# Supplementary Note: Sequence Edits in a Nanobody Against a Chloroflexota Cyclic Nucleotide-Binding Domain-Containing Protein

The target was a cyclic nucleotide-binding domain-containing protein from Chloroflexota.

Target sequence: MSNQVRVFESSTDGENIAAGHVIFSQGDHGDKMYAVQSGEVDILFNGKVVETVGEGGIFGEMAIIDEAPRSAGAVARTDCKIVPVDQKRFLYMVQNTPFFAISVMRVISQRVRKLDRLSYESEQK

Starting nanobody, the first parent: QVKLEESGGGLVQAGGSLRLSCAASGRTVSILDVGWFRQTPGKERELVAAIMAKSDDTHYADSVKGRFTISRDNAKSTVYLQMNSLKPEDTAVYYCAALDLSRFATYWGPGTQVTVSS

Predicted complex (target, then binder):
Amino acid sequence: MSNQVRVFESSTDGENIAAGHVIFSQGDHGDKMYAVQSGEVDILFNGKVVETVGEGGIFGEMAIIDEAPRSAGAVARTDCKIVPVDQKRFLYMVQNTPFFAISVMRVISQRVRKLDRLSYESEQK
Amino acid sequence: QVKLEESGGGLVQAGGSLRLSCAASGRTVSILDVGWFRQTPGKERELVAAIMAKSDDTHYADSVKGRFTISRDNAKSTVYLQMNSLKPEDTAVYYCAALDLSRFATYWGPGTQVTVSS
Repeated sequence: MSNQVRVFESSTDGENIAAGHVIFSQGDHGDKMYAVQSGEVDILFNGKVVETVGEGGIFGEMAIIDEAPRSAGAVARTDCKIVPVDQKRFLYMVQNTPFFAISVMRVISQRVRKLDRLSYESEQK
Repeated sequence: QVKLEESGGGLVQAGGSLRLSCAASGRTVSILDVGWFRQTPGKERELVAAIMAKSDDTHYADSVKGRFTISRDNAKSTVYLQMNSLKPEDTAVYYCAALDLSRFATYWGPGTQVTVSS
């Protein structure tokens, strides 16, 4: 019997966010992380763009990991679709899709390596 | 929406081989993390092998390393599990699962039976 089991019945379509819209500011409290379905989101630290996150990327994950205020801001660079993810949804995915944690960690690891390269290049002039 | 359909299961003698296919529709497999799982009656599903989106990095359960190979054919939107040197312990229902991180969603196929006779 051909059957796809959908673990979540919630919409997989993201929320539409217009270019220039502030998703959250550095120092805000928040309870969601986001996945980028389409478009680009700028991550800002002390007013400067430190990363641009595109399709398949995630941001705001510290809201799930700890209860600290937002360590950076997030602003739509282009028109975007973003998927809001609260802690309940995150934990549900971990429980029901065992390789999910690896998938998320690989995305974050690639971001860290990219940021390390950019930091090195800035020091080289 | 992503729909998955497994094929290639069946009955095989120990030492034989089978190739499972997981055909995806709705989105290309190149952007999906795809895993093969198996389940025997009375036990939890276990991850057998996975292939990651974009990088094609692979992961295997210790019990199948060196015998099973996961691969992806983006043109056919299909992920394969080549199973060699099969043992009776490999008997299970095999499921394909896909993760689309951009939508924070997972999808499962209906499963295909693999039976390895001694």

Structures and binding outcomes alike were computed, the outcomes being judged from predicted models of the complex, and nothing here was measured.

## Asp57→His + Leu101→Ile

Counting sequentially along each chain, binder Asp57 lay in CDR2, where it packed against target Arg106 and formed a salt bridge with it. Binder Leu101, in CDR3, packed against target Ile58 and Phe100.

What Asp57→His + Leu101→Ile did to predicted binding was leave it about as it was, and the parent was retained. In the model, His57 still packed against Arg106 but without the salt bridge, while Ile101 now packed against target Ser103 instead of Ile58 and Phe100. Histidine lacks the full negative charge of aspartate, which probably explains the lost salt bridge. The two edits were not separated, so one may have offset the other.

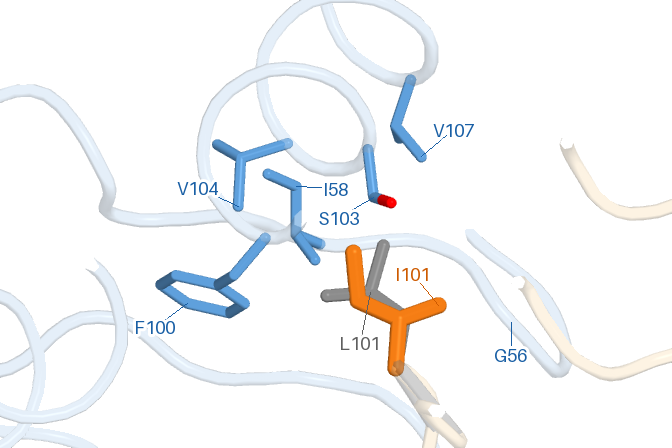
Close-up of the Leu101→Ile edit, with the old side chain in gray, the new one in orange and target residues, including Ile58, Phe100 and Ser103, in blue. Throughout, dashed lines are the polar contacts of just the one model drawn; the text goes by what most predictions agree on, which may be fewer bonds.

## Asp57→Gln + Ser102→Arg

Asp57 again supplied the salt bridge to target Arg106. Ser102, in CDR3, made only slight contact with a group of target residues: Ala35, Val36, Gln37, Glu55, Gly56 and Val83.

For the binder in complex with the target, the Asp57→Gln + Ser102→Arg variant was predicted to be an affinity-reducing change, so the parent stood. The new contacts could not be read with confidence. Glutamine is neutral and cannot replace aspartate's charge opposite Arg106, which may have contributed, but the share owed to Arg102 is unknown.

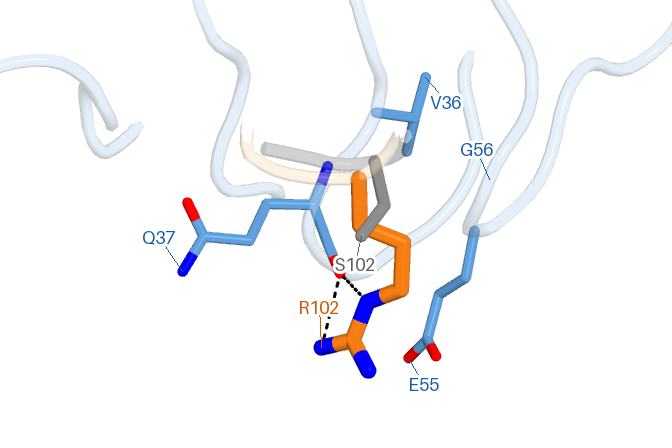
Close-up of the Ser102→Arg edit, with target Val36, Gln37, Glu55 and Gly56.

## Asp33→Leu

Binder Asp33, in CDR1, packed against target Phe99 and hydrogen-bonded to target Ser103.

Flagging Asp33→Leu: probably looser than the parent, which was kept. The model gave no reliable placement for Leu33. Leucine could still offer a greasy surface to Phe99, but it has neither charge nor hydrogen-bonding ability in its side chain, so the loss of polar character is the likelier problem.

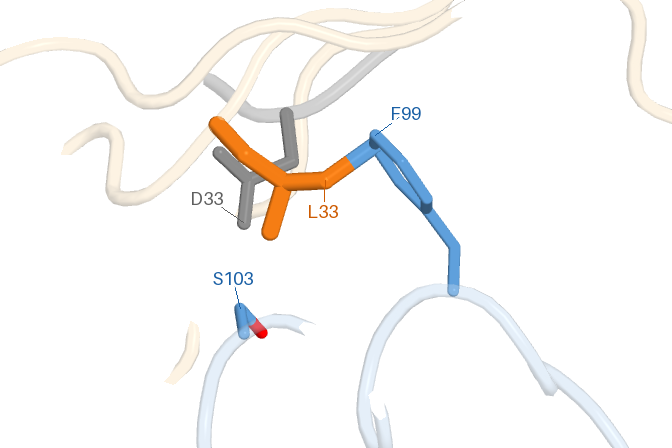
Close-up of the Asp33→Leu edit, with target Phe99 and Ser103.

## Arg103→Tyr

Binder Arg103, in CDR3, packed against target Thr12 and Gln37. Its backbone also hydrogen-bonded to target Arg89.

Carrying Arg103→Tyr, the binder was predicted to bind worse than the parent, and the edit was dropped. No trustworthy contacts were available for Tyr103. Tyrosine brings an aromatic ring but gives up arginine's positive charge and long, flexible chain, and that exchange may suit these polar neighbors poorly.

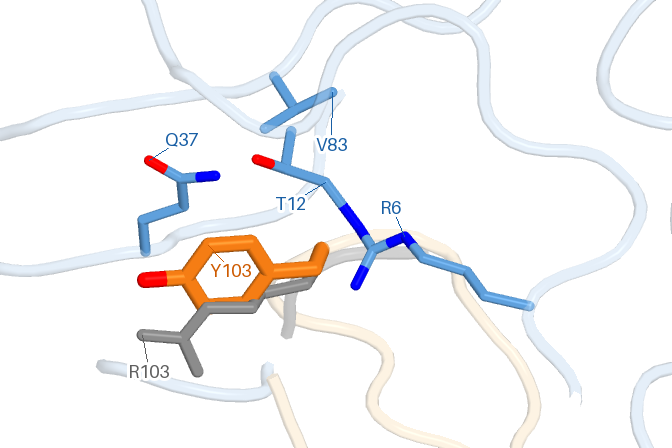
Close-up of the Arg103→Tyr edit, with target Arg6, Thr12, Gln37 and Val83.

## Lys54→Asn + Ser102→Asn + Phe104→Asn

Lys54, in CDR2, lightly touched target Glu55, and Ser102 made its slight contacts around target Gln37 and Gly56. Phe104, in CDR3, was far more engaged: it packed against target Val85, Arg89, Phe90, Met93 and Phe100, and its backbone hydrogen-bonded to Arg89.

Lys54→Asn + Ser102→Asn + Phe104→Asn in the binder: likely a poorer binder than the parent, which remained in place. The variant's interface was not modelled confidently. Placing a small polar side chain among so many hydrophobic neighbors is a plausible cause, although three edits came together and this variant cannot apportion the loss.

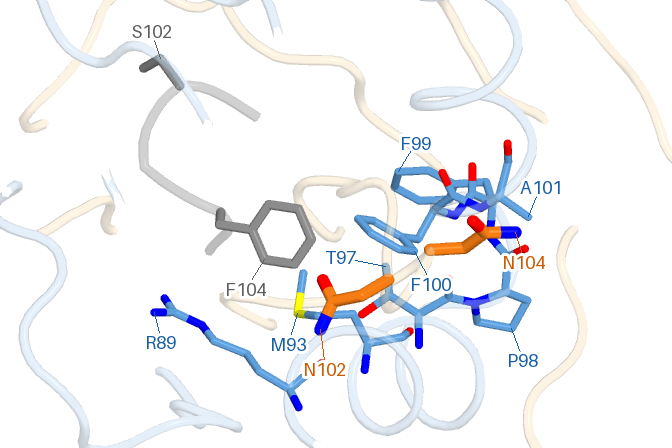
Close-up of the Phe104→Asn and Ser102→Asn edits laid onto the earlier design's pose, with target Arg89, Met93, Phe99 and Phe100.

## Asp33→Ser

This variant returned to Asp33, with its packing against target Phe99 and its hydrogen bond to target Ser103.

The predicted outcome for Asp33→Ser, with the parent as the point of comparison, was a loss, and the parent was unchanged. Contacts at Ser33 could not be assigned. Serine can form hydrogen bonds but is shorter than aspartate and uncharged. Since leucine also failed to substitute here, the negative charge that both replacements lack may matter.

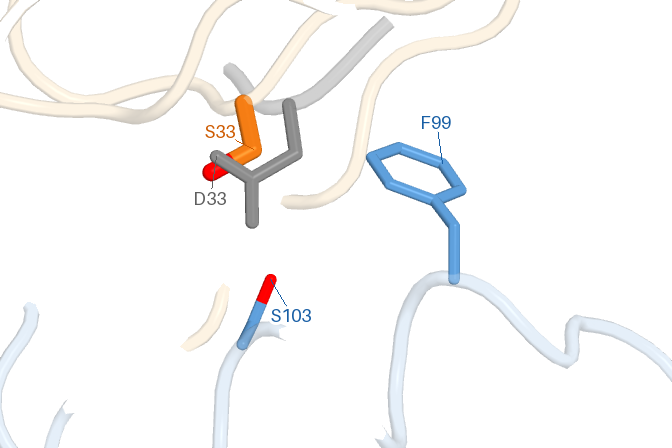
Close-up of the Asp33→Ser edit, with target Phe99 and Ser103.

## Phe104→Gly

Here Phe104 was edited alone, removing the aromatic side chain that packed against target Val85, Arg89, Phe90, Met93 and Phe100.

What Phe104→Gly did to predicted binding was weaken it, so phenylalanine stayed in the parent. The model did not settle on a dependable interface. Glycine has no side chain with which to cover this hydrophobic area, the probable reason for the result. With no other edit present, the loss can be assigned to this position.

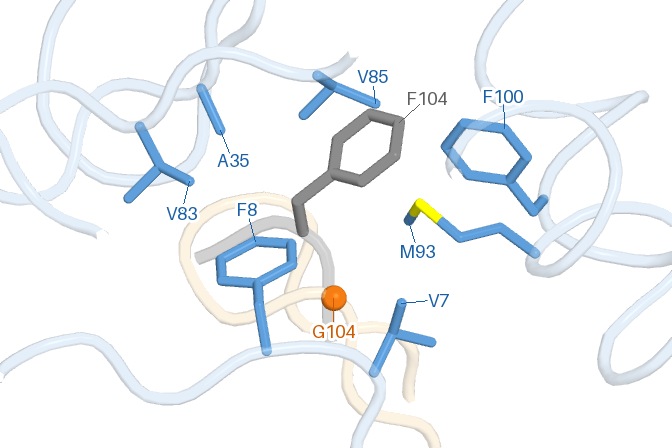
Close-up of the Phe104→Gly edit, with target Val83, Val85, Met93 and Phe100.

## Val34→Met + Asp57→Gly + Leu101→Ser

Val34, in CDR1, lightly touched target Phe99. Asp57 held its salt bridge to target Arg106, and Leu101 packed against target Ile58 and Phe100.

For the binder in complex with the target, the Val34→Met + Asp57→Gly + Leu101→Ser variant was predicted to be an affinity-reducing change, and none of its edits was kept. Its new contacts were too uncertain to interpret. Glycine removes the charge facing Arg106 and serine removes hydrophobic surface facing Ile58 and Phe100. Either could have hurt, but the variant does not say which did.

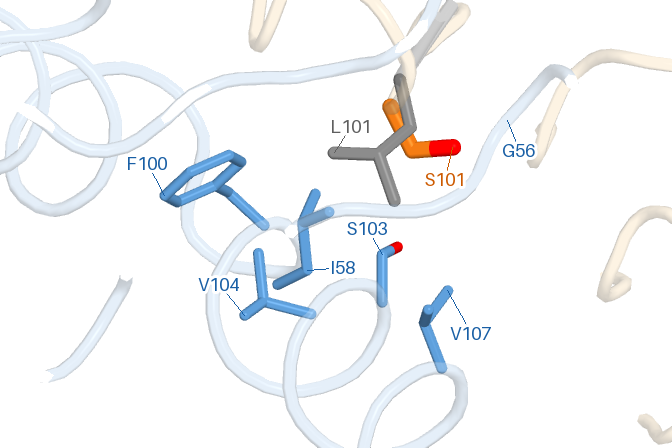
Close-up of the Leu101→Ser edit laid onto the earlier design's pose, with target Ile58, Phe100, Ser103 and Val104.

## Phe104→Leu + Ala105→Gly + Tyr107→Phe

All three residues lay in CDR3. Phe104 held its broad hydrophobic contact, Ala105 lightly touched target Thr12 and Met93, and Tyr107 lightly touched Thr12.

Flagging Phe104→Leu + Ala105→Gly + Tyr107→Phe: probably looser than the parent, which was retained. No contacts could be read reliably for the three new residues. Leucine is hydrophobic but lacks an aromatic ring, so it may have filled the site less well; the neighboring edits leave that unproven.

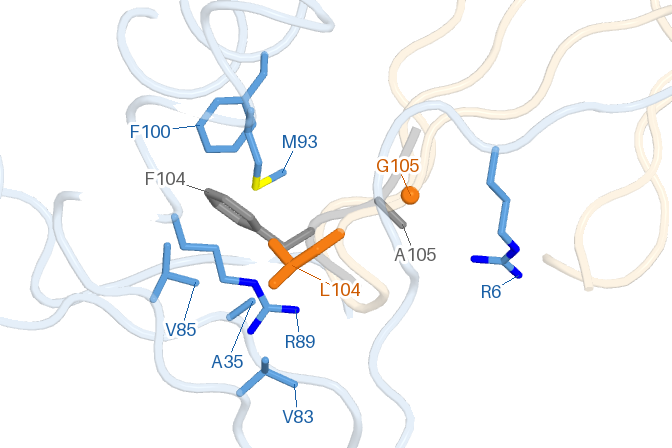
Close-up of the Phe104→Leu and Ala105→Gly edits, with target Val85, Arg89, Met93 and Phe100.

## Ser102→Thr + Tyr107→Arg

Both CDR3 residues were peripheral in the parent: Ser102 had slight contacts around target Gln37 and Gly56, and Tyr107 had one with target Thr12.

Carrying Ser102→Thr + Tyr107→Arg, the binder was predicted to bind worse than the parent, so neither edit was adopted. The model left the placement of both residues unresolved. Such light starting contacts do not explain the loss, nor do they show which edit caused it.

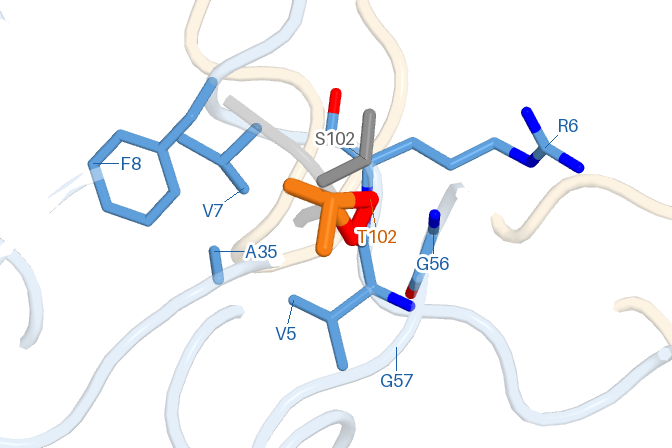
Close-up of the Ser102→Thr edit, with target Val5, Val7, Ala35 and Gly56.

## Ile31→Asp + Leu99→Pro + Ser102→Ala

Ile31, in CDR1, had no steady contact with the target. Leu99, in CDR3, packed against target Phe99 and Phe100, while Ser102 made its usual slight contacts.

Ile31→Asp + Leu99→Pro + Ser102→Ala in the binder: likely a better binder than the parent. All three edits were carried forward into a new parent.

The edited positions kept essentially the same contacts, with Pro99 still against Phe99 and Phe100. Changes appeared elsewhere: binder Asp33 gained a salt bridge with target Arg106 and Leu101 gained packing against target Val104, while Arg27 lost its salt bridge with target Glu55, Phe37 its packing against Pro98, and Asp57 its packing against Arg106. The new charge pairing at Asp33 may have helped, but the contacts do not identify which edit was responsible.

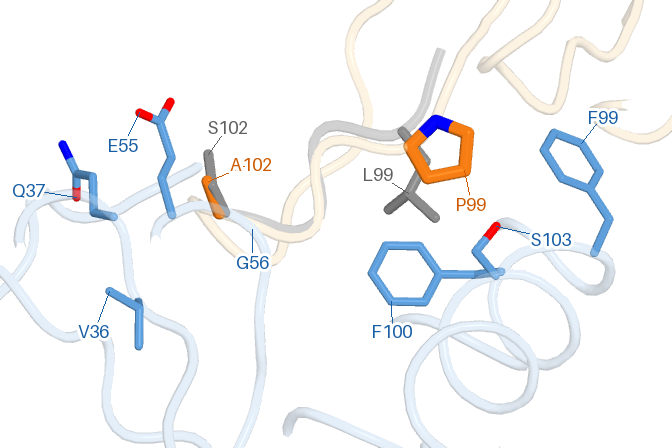
Close-up of the Leu99→Pro and Ser102→Ala edits, with target Gln37, Gly56, Phe99 and Phe100.

## Thr106→Leu

Binder Thr106, near the end of CDR3, hydrogen-bonded to target Thr97.

The predicted outcome for Thr106→Leu, with the parent as the point of comparison, was a large gain, and Leu106 entered the new parent. The hydrogen bond gave way to packing against Thr97 and Phe100. Leucine's larger hydrophobic side chain probably suits the neighboring aromatic Phe100 better than threonine did. As a lone edit, it accounts for the whole predicted improvement.

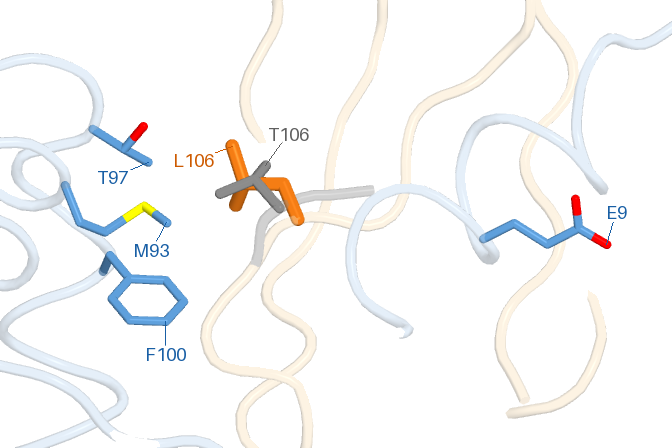
Close-up of the Thr106→Leu edit, with target Glu9, Met93, Thr97 and Phe100.

## Phe104→Gly + Leu106→Ser

In this parent, Phe104 packed against target Met33, Val85, Phe90, Met93 and Phe100, and Leu106 packed against target Thr97 and Phe100.

What Phe104→Gly + Leu106→Ser did to predicted binding was weaken it greatly, and the parent was kept. The variant yielded no clear interface. Both edits strip hydrophobic surface from the area around Phe100, the likely reason for so large a loss, though their separate shares cannot be told.

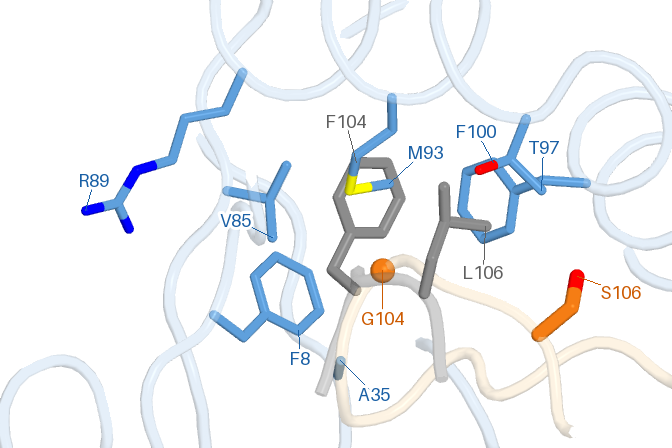
Close-up of the Phe104→Gly and Leu106→Ser edits, with target Val85, Met93, Thr97 and Phe100.

## Ala53→Trp + Phe104→Leu

Ala53, in CDR2, lightly touched target Arg106. Phe104 retained its packing among target Met33, Val85, Phe90, Met93 and Phe100.

For the binder in complex with the target, the Ala53→Trp + Phe104→Leu variant was predicted to be a strongly affinity-reducing change, leaving the parent as it was. Neither new side chain could be placed securely. Tryptophan is much bulkier than alanine and leucine lacks phenylalanine's ring; either difference, or both, may have contributed.

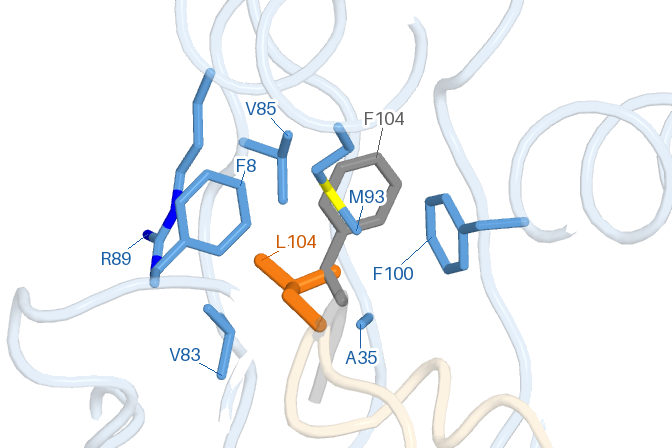
Close-up of the Phe104→Leu edit, with target Val85, Arg89, Met93 and Phe100.

## Met52→Leu + Leu101→Ile

Met52, in CDR2, packed against target Phe99 and Ile102. Leu101 packed against target Phe100, Ser103 and Val104.

Flagging Met52→Leu + Leu101→Ile: probably tighter than the parent, and both edits were carried forward. Leu52 touched Phe99 and Ile102 only lightly, but Ile101 kept all of its parent's contacts and added target Ile58 and Val107. That wider hydrophobic contact may explain the gain, although the edits were not tested apart.

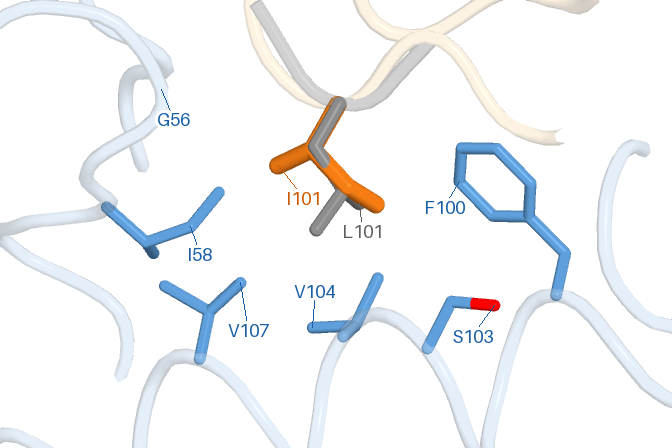
Close-up of the Leu101→Ile edit, with target Ile58, Phe100, Ser103, Val104 and Val107.

## The Final Design

The best design overall was this last variant, predicted to bind far better than the starting nanobody. It combined Ile31→Asp, Met52→Leu, Leu99→Pro, Leu101→Ile, Ser102→Ala and Thr106→Leu.

Final nanobody: QVKLEESGGGLVQAGGSLRLSCAASGRTVSDLDVGWFRQTPGKERELVAAILAKSDDTHYADSVKGRFTISRDNAKSTVYLQMNSLKPEDTAVYYCAAPDIARFALYWGPGTQVTVSS

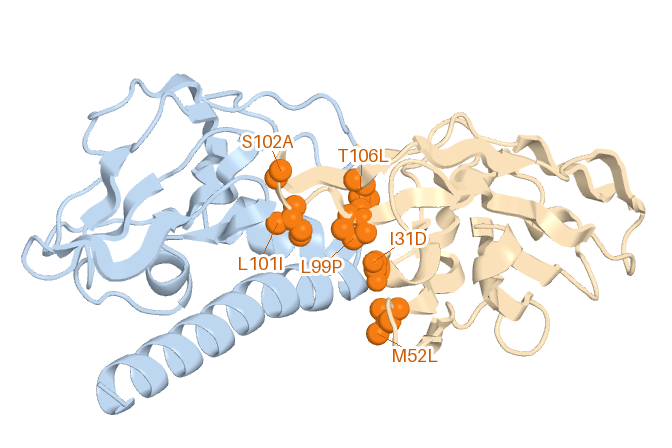
The whole final complex, with the target in pale blue, the binder in pale orange and the side chains that differ from the start shown as orange spheres.

## What This Target Wants from a Binder

The predictions favored a hydrophobic CDR3 set against the target's Phe99 and Phe100, with a negative charge from CDR1 beside it.

Position 104 called for phenylalanine. Glycine alone weakened predicted binding, and every variant with asparagine, glycine or leucine there lost, though most carried other edits. Position 106 favored leucine over threonine, the clearest single improvement; serine appeared only in a losing pair. Position 101 suited a branched hydrophobic residue: isoleucine accompanied both a neutral result and a gain, so its benefit may depend on its surroundings, while serine appeared only in a losing combination. Proline at 99 kept its packing against both phenylalanines, but its own effect was never isolated.

Position 33 favored aspartate, which in the final model packed against Phe99, hydrogen-bonded to Ser103 and paired with the positive charge of Arg106. Leucine and serine each lost on their own. Arginine at 103 was preferred to tyrosine, the only alternative tried.

Elsewhere the guidance is weaker. At 57, histidine was tolerated alongside another edit, whereas glutamine and glycine appeared in losing variants. At 102, alanine came with a gain, and arginine, asparagine and threonine with losses, always in company. The predictions therefore advise against trimming or adding polarity to the hydrophobic CDR3 contacts, and against removing the charge at position 33.